# Shaping a nanobody against a UPF0033 domain

The target is a UPF0033 domain-containing protein from candidate division MSBL1, and the sequence used may be just one domain of it. The site is a largely helical face with a neighboring loop, where hydrophobic side chains lie beside charged ones.

Target sequence: MSEKASEDKKSIDATGYVCPYPAMLALDALKKLPAGGVLEVTVDNPPSVENIPHKVESKGYKVEKVDEIGEKLWKITIRKQAE

Starting nanobody: QVQLQESGGGLVQAGGSLRLSCAASGSLAAYDIAGWYRQAPGKQRELVAVIFRGEGNYADSVKGRFTISRDNAKNTVYLQMDSLRPEDTAVYYCNAANEDDMDEEYWGQGTQVTVSS

This is the structural model for those sequences.
């Protein structure tokens, strides 16, 4: 039962939004994502870089990485665990 | 805990307006997040608008046309929907939650909005 990395990948753009909208979008998308899938969330709101990982990990999702991909632009990669 | 009740839905011509209301049975002010979702037939539910600490945030599909507001005196959240289009046809649900526990959320039963061309 090794992990199946990344075949179901979704990306959402939460730039231009402030708390709590980016985290709400991320959680809603994760609820709809197939088990084992990956969600990428793009944000330009610095507090979201801390808030999203905190919220999603509290619900049992796994943040795999947070990349700064430009000035005030981050991509948060979140795994929905397989069963 | 709170019970939410939506109203204001109905049939409207494209280009028209409706105002949805969401009345709470308990203190809505105990919840720092209020929002509206919608679900069209055969589609997944989508987040439409949220108000948090007086600031509204909107899905791209409704920006500039919809306005969420909260009236503290009436314990009610509103969604003003202007310039309605047929693709806005859906059941609209009101939602309330707190930022520190967004999984503990409360929902209304929904109100139908139908926009005819």
């Amino acid at each position: 039962m090794s992990e199946k990395a990344s075949e179901d990948k979704k990306s959402i753009d939460a730039t231009g939004y402030v708390c709590p909208y980016p985290a709400m979008l991320a959680l809603d998308a994760l609820k709809k994502l197939p088990a084992g899938g990956v969600l990428e969330v793009t944000v330009d709101n610095p507090p979201s870089v801390e808030n999203i990982p905190h919220k999603v990990e509290s619900k049992g999702y796994k943040v795999e990485k947070v990349d700064e991909i430009g000035e005030k632009l981050w991509k948060i990669t979140i795994r929905k665990q397989a069963e | 805990q709170v019970q939410l009740q939506e109203s204001g839905g109905g049939l409207v011509q494209a280009g028209g307006s409706l105002r949805l209301s969401c009345a709470a049975s308990g203190s809505l002010a105990a919840y720092d997040i209020a929002g509206w979702y919608r679900q069209a037939p055969g589609k997944q539910r989508e987040l439409v608008a949220v108000i948090f600490r007086g600031e509204g945030n909107y899905a791209d599909s409704v920006k500039g046309r919809f306005t969420i507001s909260r009236d503290n005196a009436k314990n009610t959240v509103y969604l003003q929907m202007d310039s309605l289009r047929p693709e806005d046809t859906a059941v609209y649900y009101c939602n309330a939650a707190n930022e520190d526990d967004m999984d503990e959320e409360y929902w209304g039963q929904g109100t139908q909005v139908t926009v005819s061309s």

Numbering runs sequentially along each chain, not by an antibody scheme. All structures and outcomes here come from computation, with nothing measured by experiment.

The target offers Tyr17, Val18 and Cys19 in the loop, and Pro20, Tyr21, Met24 and Leu25 on a helix, with Asp28 and several lysines beyond. The binder approaches with its three variable loops, CDR1 to CDR3, and its framework. Every mutation is in the binder, and each variant is compared with the baseline, the best design so far.

## Asp103Tyr and Glu105Tyr

In CDR3, Asp103 and Glu105 form salt bridges with the target's Lys59 and Lys31, respectively. What happens when both become tyrosine?

By the model, the variant is less likely to bind, and it has no reliable placement. Tyrosine is uncharged, so losing the ion pairs is a plausible cause.

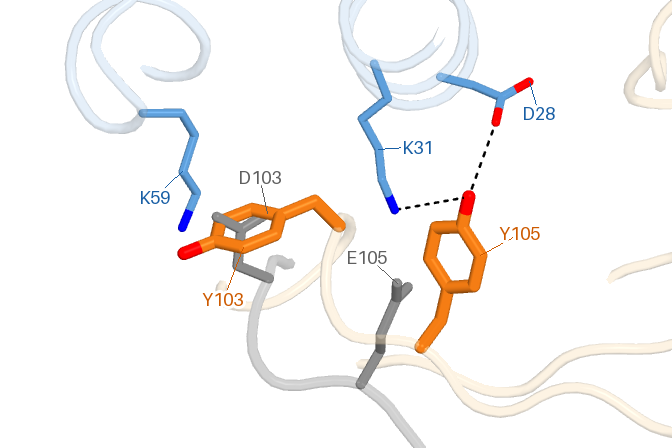
Asp103Tyr and Glu105Tyr near the target's Asp28, Lys31 and Lys59, with old side chains gray, new ones orange and target residues blue. Throughout, dashed lines are the polar contacts of just the one model drawn; the text follows the consensus of the predictions, so the two can differ.

## Phe52Leu, Tyr58Met, Ala59Leu and Asp103Thr

In CDR2, Phe52 rests on the target's Cys19 and Pro20, while the backbones of Tyr58 and Ala59 hydrogen-bond to its Tyr17 and Tyr21. How does changing these, plus the lysine-pairing Asp103, play out?

Predicted binding becomes less likely. The complex is too uncertain to interpret, though removing both a packing ring and a charge may contribute.

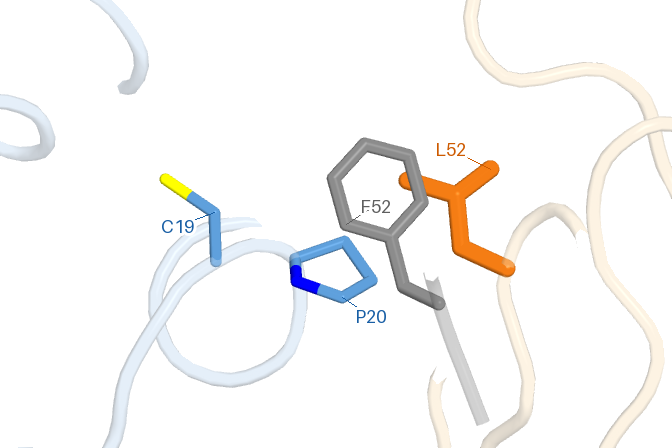
Phe52Leu beside the target's Cys19 and Pro20.

## Ala34Val, Glu55Arg, Tyr58Val and Glu99Tyr

The binder's Ala34 (CDR1) and Glu55 (CDR2) have no lasting target contact. Tyr58 and CDR3's Glu99 bond through their backbones to the target's Tyr17 and Lys55. What do these four mutations bring?

This variant is more likely to bind, by the model, and becomes the baseline. Tyr99 keeps the backbone bond and packs against the target's Cys19, Pro20 and Lys55. That added coverage may explain the gain, although no mutation is isolated. Val34 and Arg55 make no steady contact, and Val58 only grazes the target. In the framework, Asp60 gains a backbone bond to the target's Tyr17, while Lys63 lets go of it.

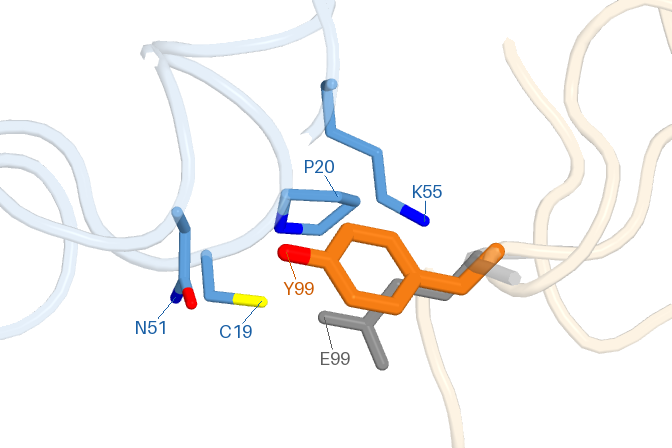
Glu99Tyr among the target's Cys19, Pro20, Asn51 and Lys55.

## Arg55Ile and Asn57Gln

The binder's Arg55 has no stable partner, and nearby Asn57 leans on the target's Tyr21. What follows from isoleucine at the first and a slightly longer amide at the second?

The model finds binding far more likely, and both mutations carry forward. Gln57 packs on the target's Tyr17, Val18 and Tyr21 and hydrogen-bonds to its Val18 backbone. The binder's Val58 also gains a backbone bond to that Tyr17. Glutamine's extra methylene probably brings the loop within reach, though Ile55 could help indirectly.

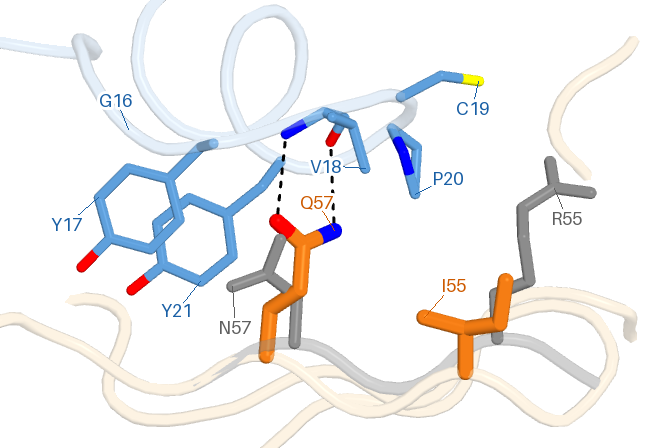
Asn57Gln and Arg55Ile with the target's Gly16 through Tyr21.

## Val58Glu and Asp103Thr

Val58 bonds through its backbone to the target's Tyr17, and Asp103 pairs with the target's Lys59. What if the first gains a negative charge and the second loses one?

The modelled chance of binding falls. Glu58 keeps the backbone bond, but Thr103 touches the lysine without a salt bridge, and the binder's Phe52 slips off the target's Cys19. Either loss could matter.

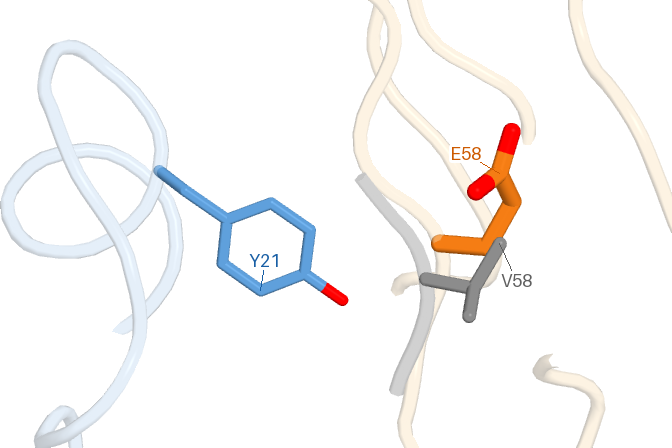
Val58Glu near the target's Tyr21.

## Val50Gln, Phe52Trp, Tyr99Met and Asp103Glu

CDR2's Val50 packs on the target's Tyr21 and Met24, Phe52 and Tyr99 share its Cys19 and Pro20, and Asp103 meets its Lys59. How does the design respond when all four change?

It is far less likely to bind, by the model, and no dependable pose emerges. A polar glutamine against hydrophobic surface is one suspect, and the altered rings are another.

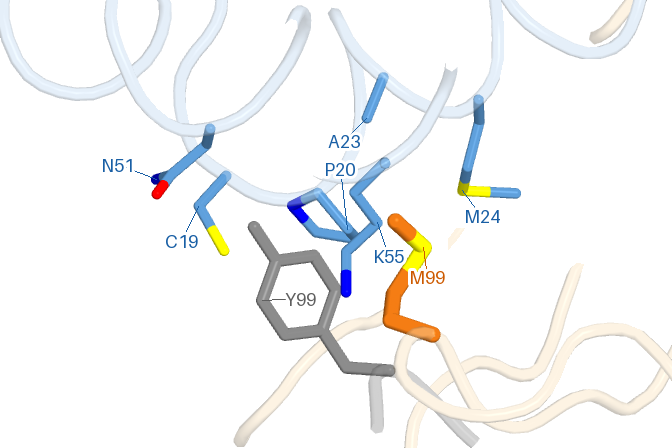
Tyr99Met, laid onto the earlier design's pose, near the target's Cys19, Pro20, Asn51 and Lys55.

## Phe52Leu, Gln57Lys, Tyr99Arg and Asp103Asn

Phe52 and Tyr99 cover the target's Pro20, Gln57 holds its loop, and Asp103 pairs with its Lys59. Where does this more positively charged combination lead?

Binding is predicted to be much less likely, and the binder shifts position. Lys57 finds a salt bridge with the target's Asp13 and hydrogen bonds to its Thr15. Leu52 moves to the target's Tyr17, Tyr21 and Leu25, and Arg99 to its Met24. However, the binder's Leu47 and Val50 leave that methionine, and its Arg45 loses a salt bridge with the target's Asp28. The new contacts apparently cannot repay the old ones.

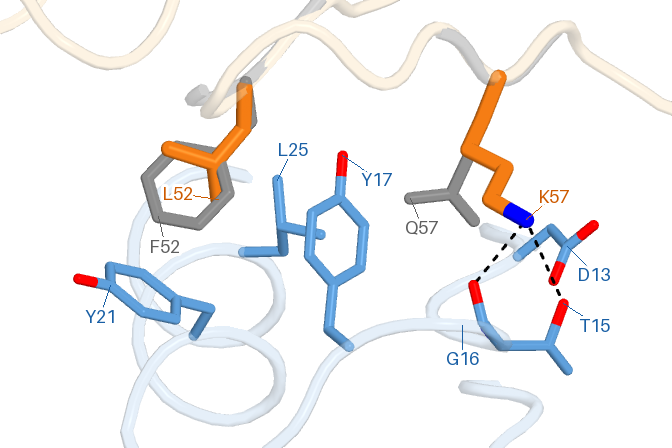
Gln57Lys and Phe52Leu near the target's Asp13, Thr15, Tyr17 and Tyr21, with the old binder laid onto the new pose.

## Ile33Arg, Ala59Thr, Asp103Phe and Glu105Gly

CDR1's Ile33 sits on the target's Pro20 and Met24, Ala59 bonds to its Tyr21, and both acids pair with its lysines. What is the effect of these four replacements?

The predicted likelihood of binding drops sharply. Arg33 keeps only the target's Met24, Phe103 turns to its Leu27, and Gly105 has no steady contact, while Thr59 retains the backbone bond. Both CDR3 salt bridges vanish, as does the one from the binder's Arg45, which probably accounts for much of the decline.

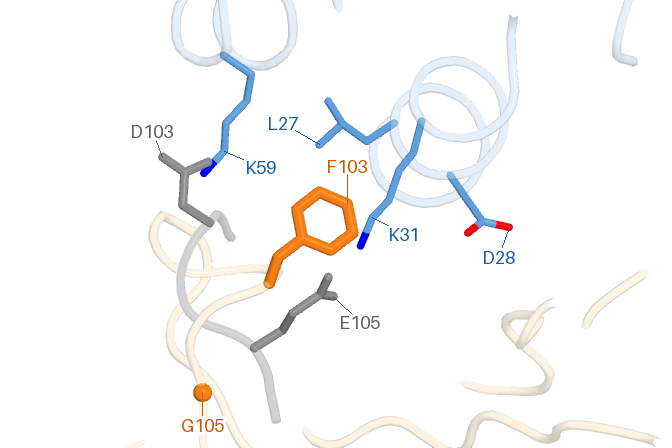
Asp103Phe and Glu105Gly near the target's Leu27, Asp28, Lys31 and Lys59.

## Phe52His, Arg53Ala, Val58Tyr and Met102Leu

Phe52 covers the target's Cys19 and Pro20, Arg53 has no steady partner, and Val58 bonds to the target's Tyr17. CDR3's Met102 spans the target's Met24, Leu27 and Lys55. How does this set compare?

The model rates it less likely to bind. Tyr58 keeps the backbone bond, but His52 touches only the target's Pro20 and Leu102 only its Leu27. Thinner packing is the likely reason, since branched leucine lacks methionine's reach.

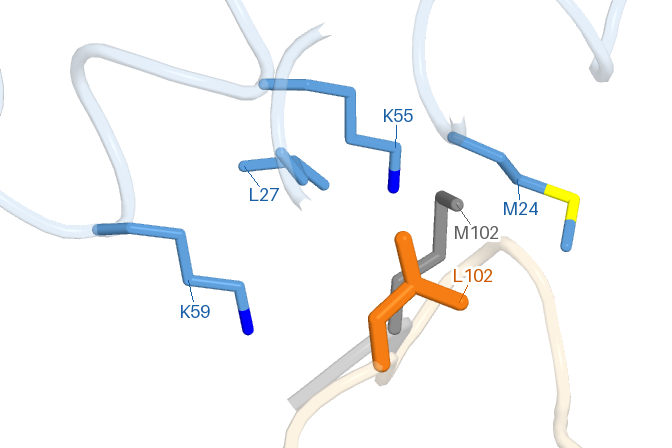
Met102Leu near the target's Met24, Leu27, Lys55 and Lys59.

## Gln57Trp and Ala59Leu

Gln57 hydrogen-bonds to the target's Val18 backbone, and Ala59 to its Tyr21. What comes of larger, hydrophobic side chains at both positions?

The variant is far less likely to bind, by the model, and cannot be placed with confidence. Losing the amide or crowding the loop could be responsible.

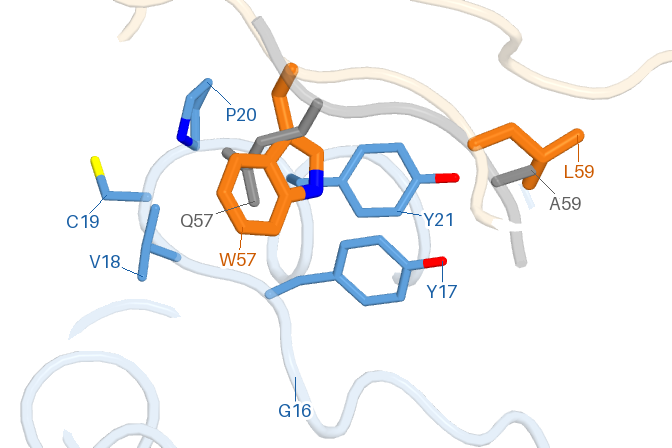
Gln57Trp and Ala59Leu with the target's Gly16 through Tyr21.

## Phe52Ser and Asp103Thr

Phe52 lies on the target's Cys19 and Pro20, and Asp103 pairs with its Lys59. What do two small hydroxyl side chains do in their place?

They make binding less likely in the model. Ser52 reaches only the proline, and Thr103 forms no salt bridge. The binder's Asp100 gains a backbone bond to the target's Lys55, but Tyr99 stops packing on that lysine. The lost contacts seem to outweigh the gain.

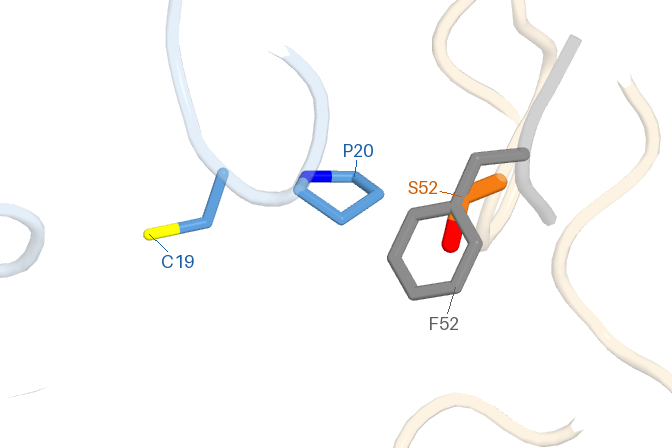
Phe52Ser beside the target's Cys19 and Pro20.

## Ile33Phe, Phe52Tyr, Val58Phe and Glu105Tyr

Ile33 and Phe52 both touch the target's Pro20, Val58 bonds to its Tyr17, and Glu105 pairs with its Lys31. How does an aromatic replacement at each position fare?

Binding becomes far less likely, by the model, with no trustworthy pose. Crowding around the proline and the missing charge are possible causes.

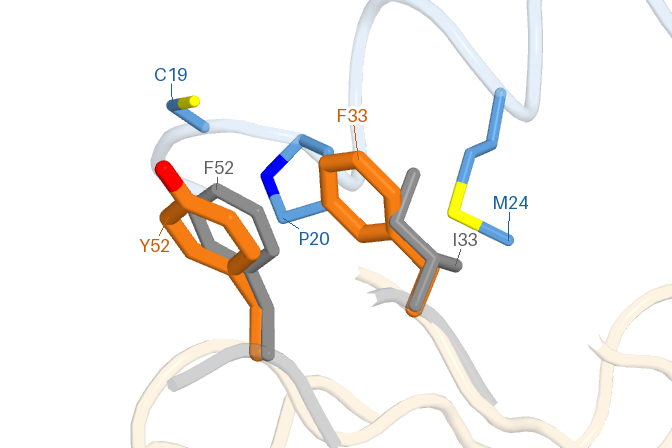
Ile33Phe and Phe52Tyr, laid onto the earlier design's pose, near the target's Cys19, Pro20 and Met24.

## Val58Trp and Tyr99Lys

Val58 bonds to the target's Tyr17, while Tyr99 packs on its Cys19, Pro20 and Lys55. What results from tryptophan at the first and lysine at the second?

The model judges binding much less likely and leaves the placement unresolved. Lys99 removes a ring and could put a positive charge beside the target's Lys55, though Trp58 may share the blame.

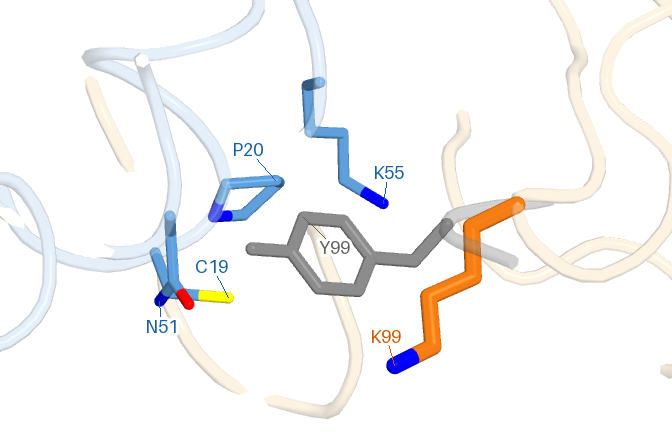
Tyr99Lys, laid onto the earlier design's pose, near the target's Cys19, Pro20, Asn51 and Lys55.

## Val50Ile, Val58Leu, Ala59Leu and Tyr99Thr

Val50 touches the target's Tyr21 and Met24, Val58 and Ala59 supply backbone bonds, and Tyr99 spans the target's Cys19, Pro20 and Lys55. What if three aliphatic side chains grow while the tyrosine shrinks?

This design is far less likely to bind, by the model. Both leucines keep their backbone bonds, but Ile50 trades the target's Met24 for Pro20, and Thr99 touches only that proline. Phe52 also leaves the target's Cys19, so reduced coverage is a reasonable explanation.

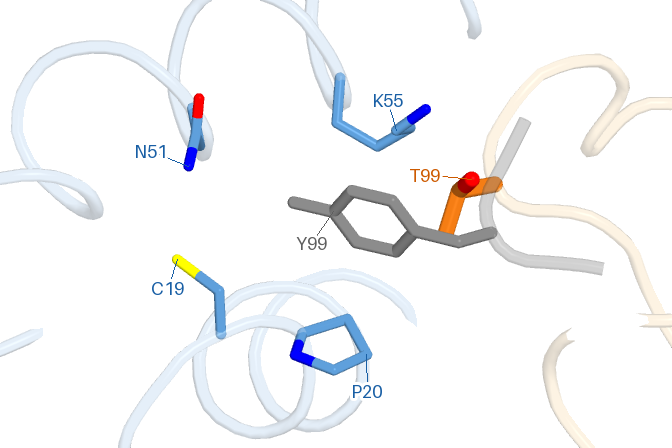
Tyr99Thr near the target's Cys19, Pro20, Asn51 and Lys55.

## Ile33Met and Val58Lys

Ile33 packs on the target's Pro20 and Met24, and Val58 bonds to its Tyr17. What difference do two longer, flexible side chains make?

The computed chance of binding falls steeply. Yet both positions keep their contacts, and Gln57 adds a hydrogen bond to the target's Cys19 backbone. The contacts do not explain this result.

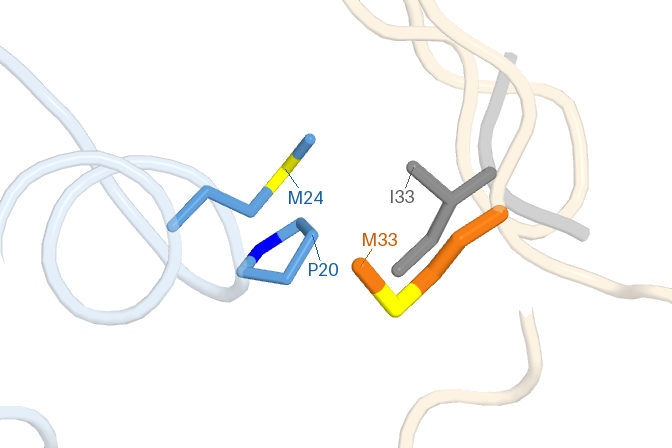
Ile33Met against the target's Pro20 and Met24.

## Ile33Val and Ala59Arg

Ile33 meets the target's Pro20 and Met24, and Ala59's backbone bonds to its Tyr21. What happens when one loses a carbon and the other becomes arginine?

By the model, binding is much less likely. Both keep their partners, though Phe52 loses the target's Cys19. A looser fit is possible, but so small a change hardly explains so large a drop.

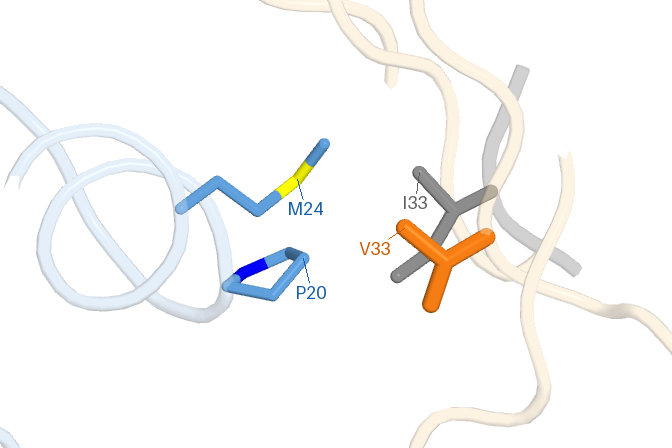
Ile33Val against the target's Pro20 and Met24.

## Val58Tyr and Tyr99Trp

Val58 bonds to the target's Tyr17, and Tyr99 packs on its Cys19, Pro20 and Lys55. What do the original tyrosine at 58 and a larger ring at 99 produce?

The variant is more likely to bind, by the model, and becomes the baseline. Trp99 keeps the earlier contacts and extends to the target's Ala23 and Asn51. Tyr58 retains the backbone bond, Gln57 gains a bond to the target's Cys19 backbone, and the binder's Asp60 loses its side-chain bond to the target's Tyr17. The broader indole ring is the likelier contributor, although neither mutation is tested alone.

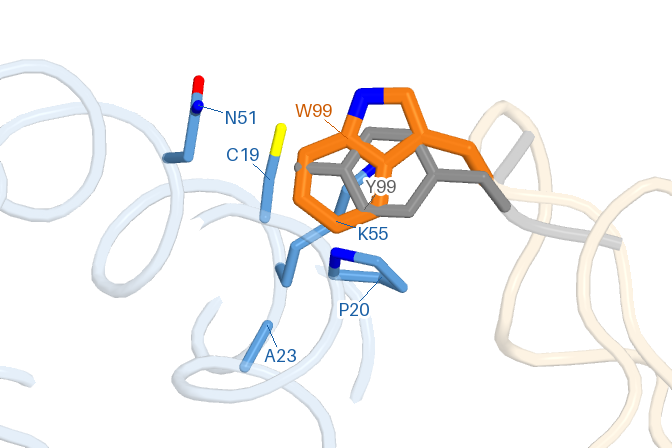
Tyr99Trp among the target's Cys19, Pro20, Ala23, Asn51 and Lys55.

## What the target wants from a binder

That last variant is the best overall. It differs from the start by Ala34Val, Glu55Ile, Asn57Gln and Glu99Trp, has a confidently predicted interface, and is far more likely to bind, by the model.

Final nanobody: QVQLQESGGGLVQAGGSLRLSCAASGSLAAYDIVGWYRQAPGKQRELVAVIFRGIGQYADSVKGRFTISRDNAKNTVYLQMDSLRPEDTAVYYCNAANWDDMDEEYWGQGTQVTVSS

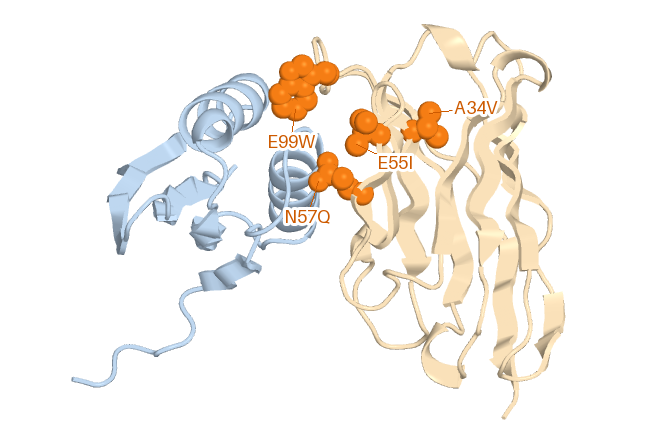
The final complex, with the target pale blue, the binder pale orange and side chains that differ from the start as orange spheres.

The predictions favor close hydrophobic coverage of the target's Cys19, Pro20, Tyr21 and Met24. The binder supplies it through Ile33, Leu47, Val50, Phe52 and Met102, together with a large aromatic at 99, preferably tryptophan. Along the target's loop they favor glutamine at binder position 57, whose amide reaches the backbone. Binder positions 58 and 59 bond through their own backbones, with tyrosine or valine at 58 and alanine at 59 in the favored designs.

Around this core, the predictions favor complementary charges: the binder's Arg45 against the target's Asp28, and its Glu105 against the target's Lys31. Asp103 also appears worth keeping beside the target's Lys59, although the final model shows packing there without a salt bridge.

The changes to avoid are replacing the binder's Ile33 or Phe52, enlarging its Ala59, removing the ring at 99, and stripping those acids from CDR3. Because every variant combines mutations, these preferences are inferred from recurring patterns in the predictions.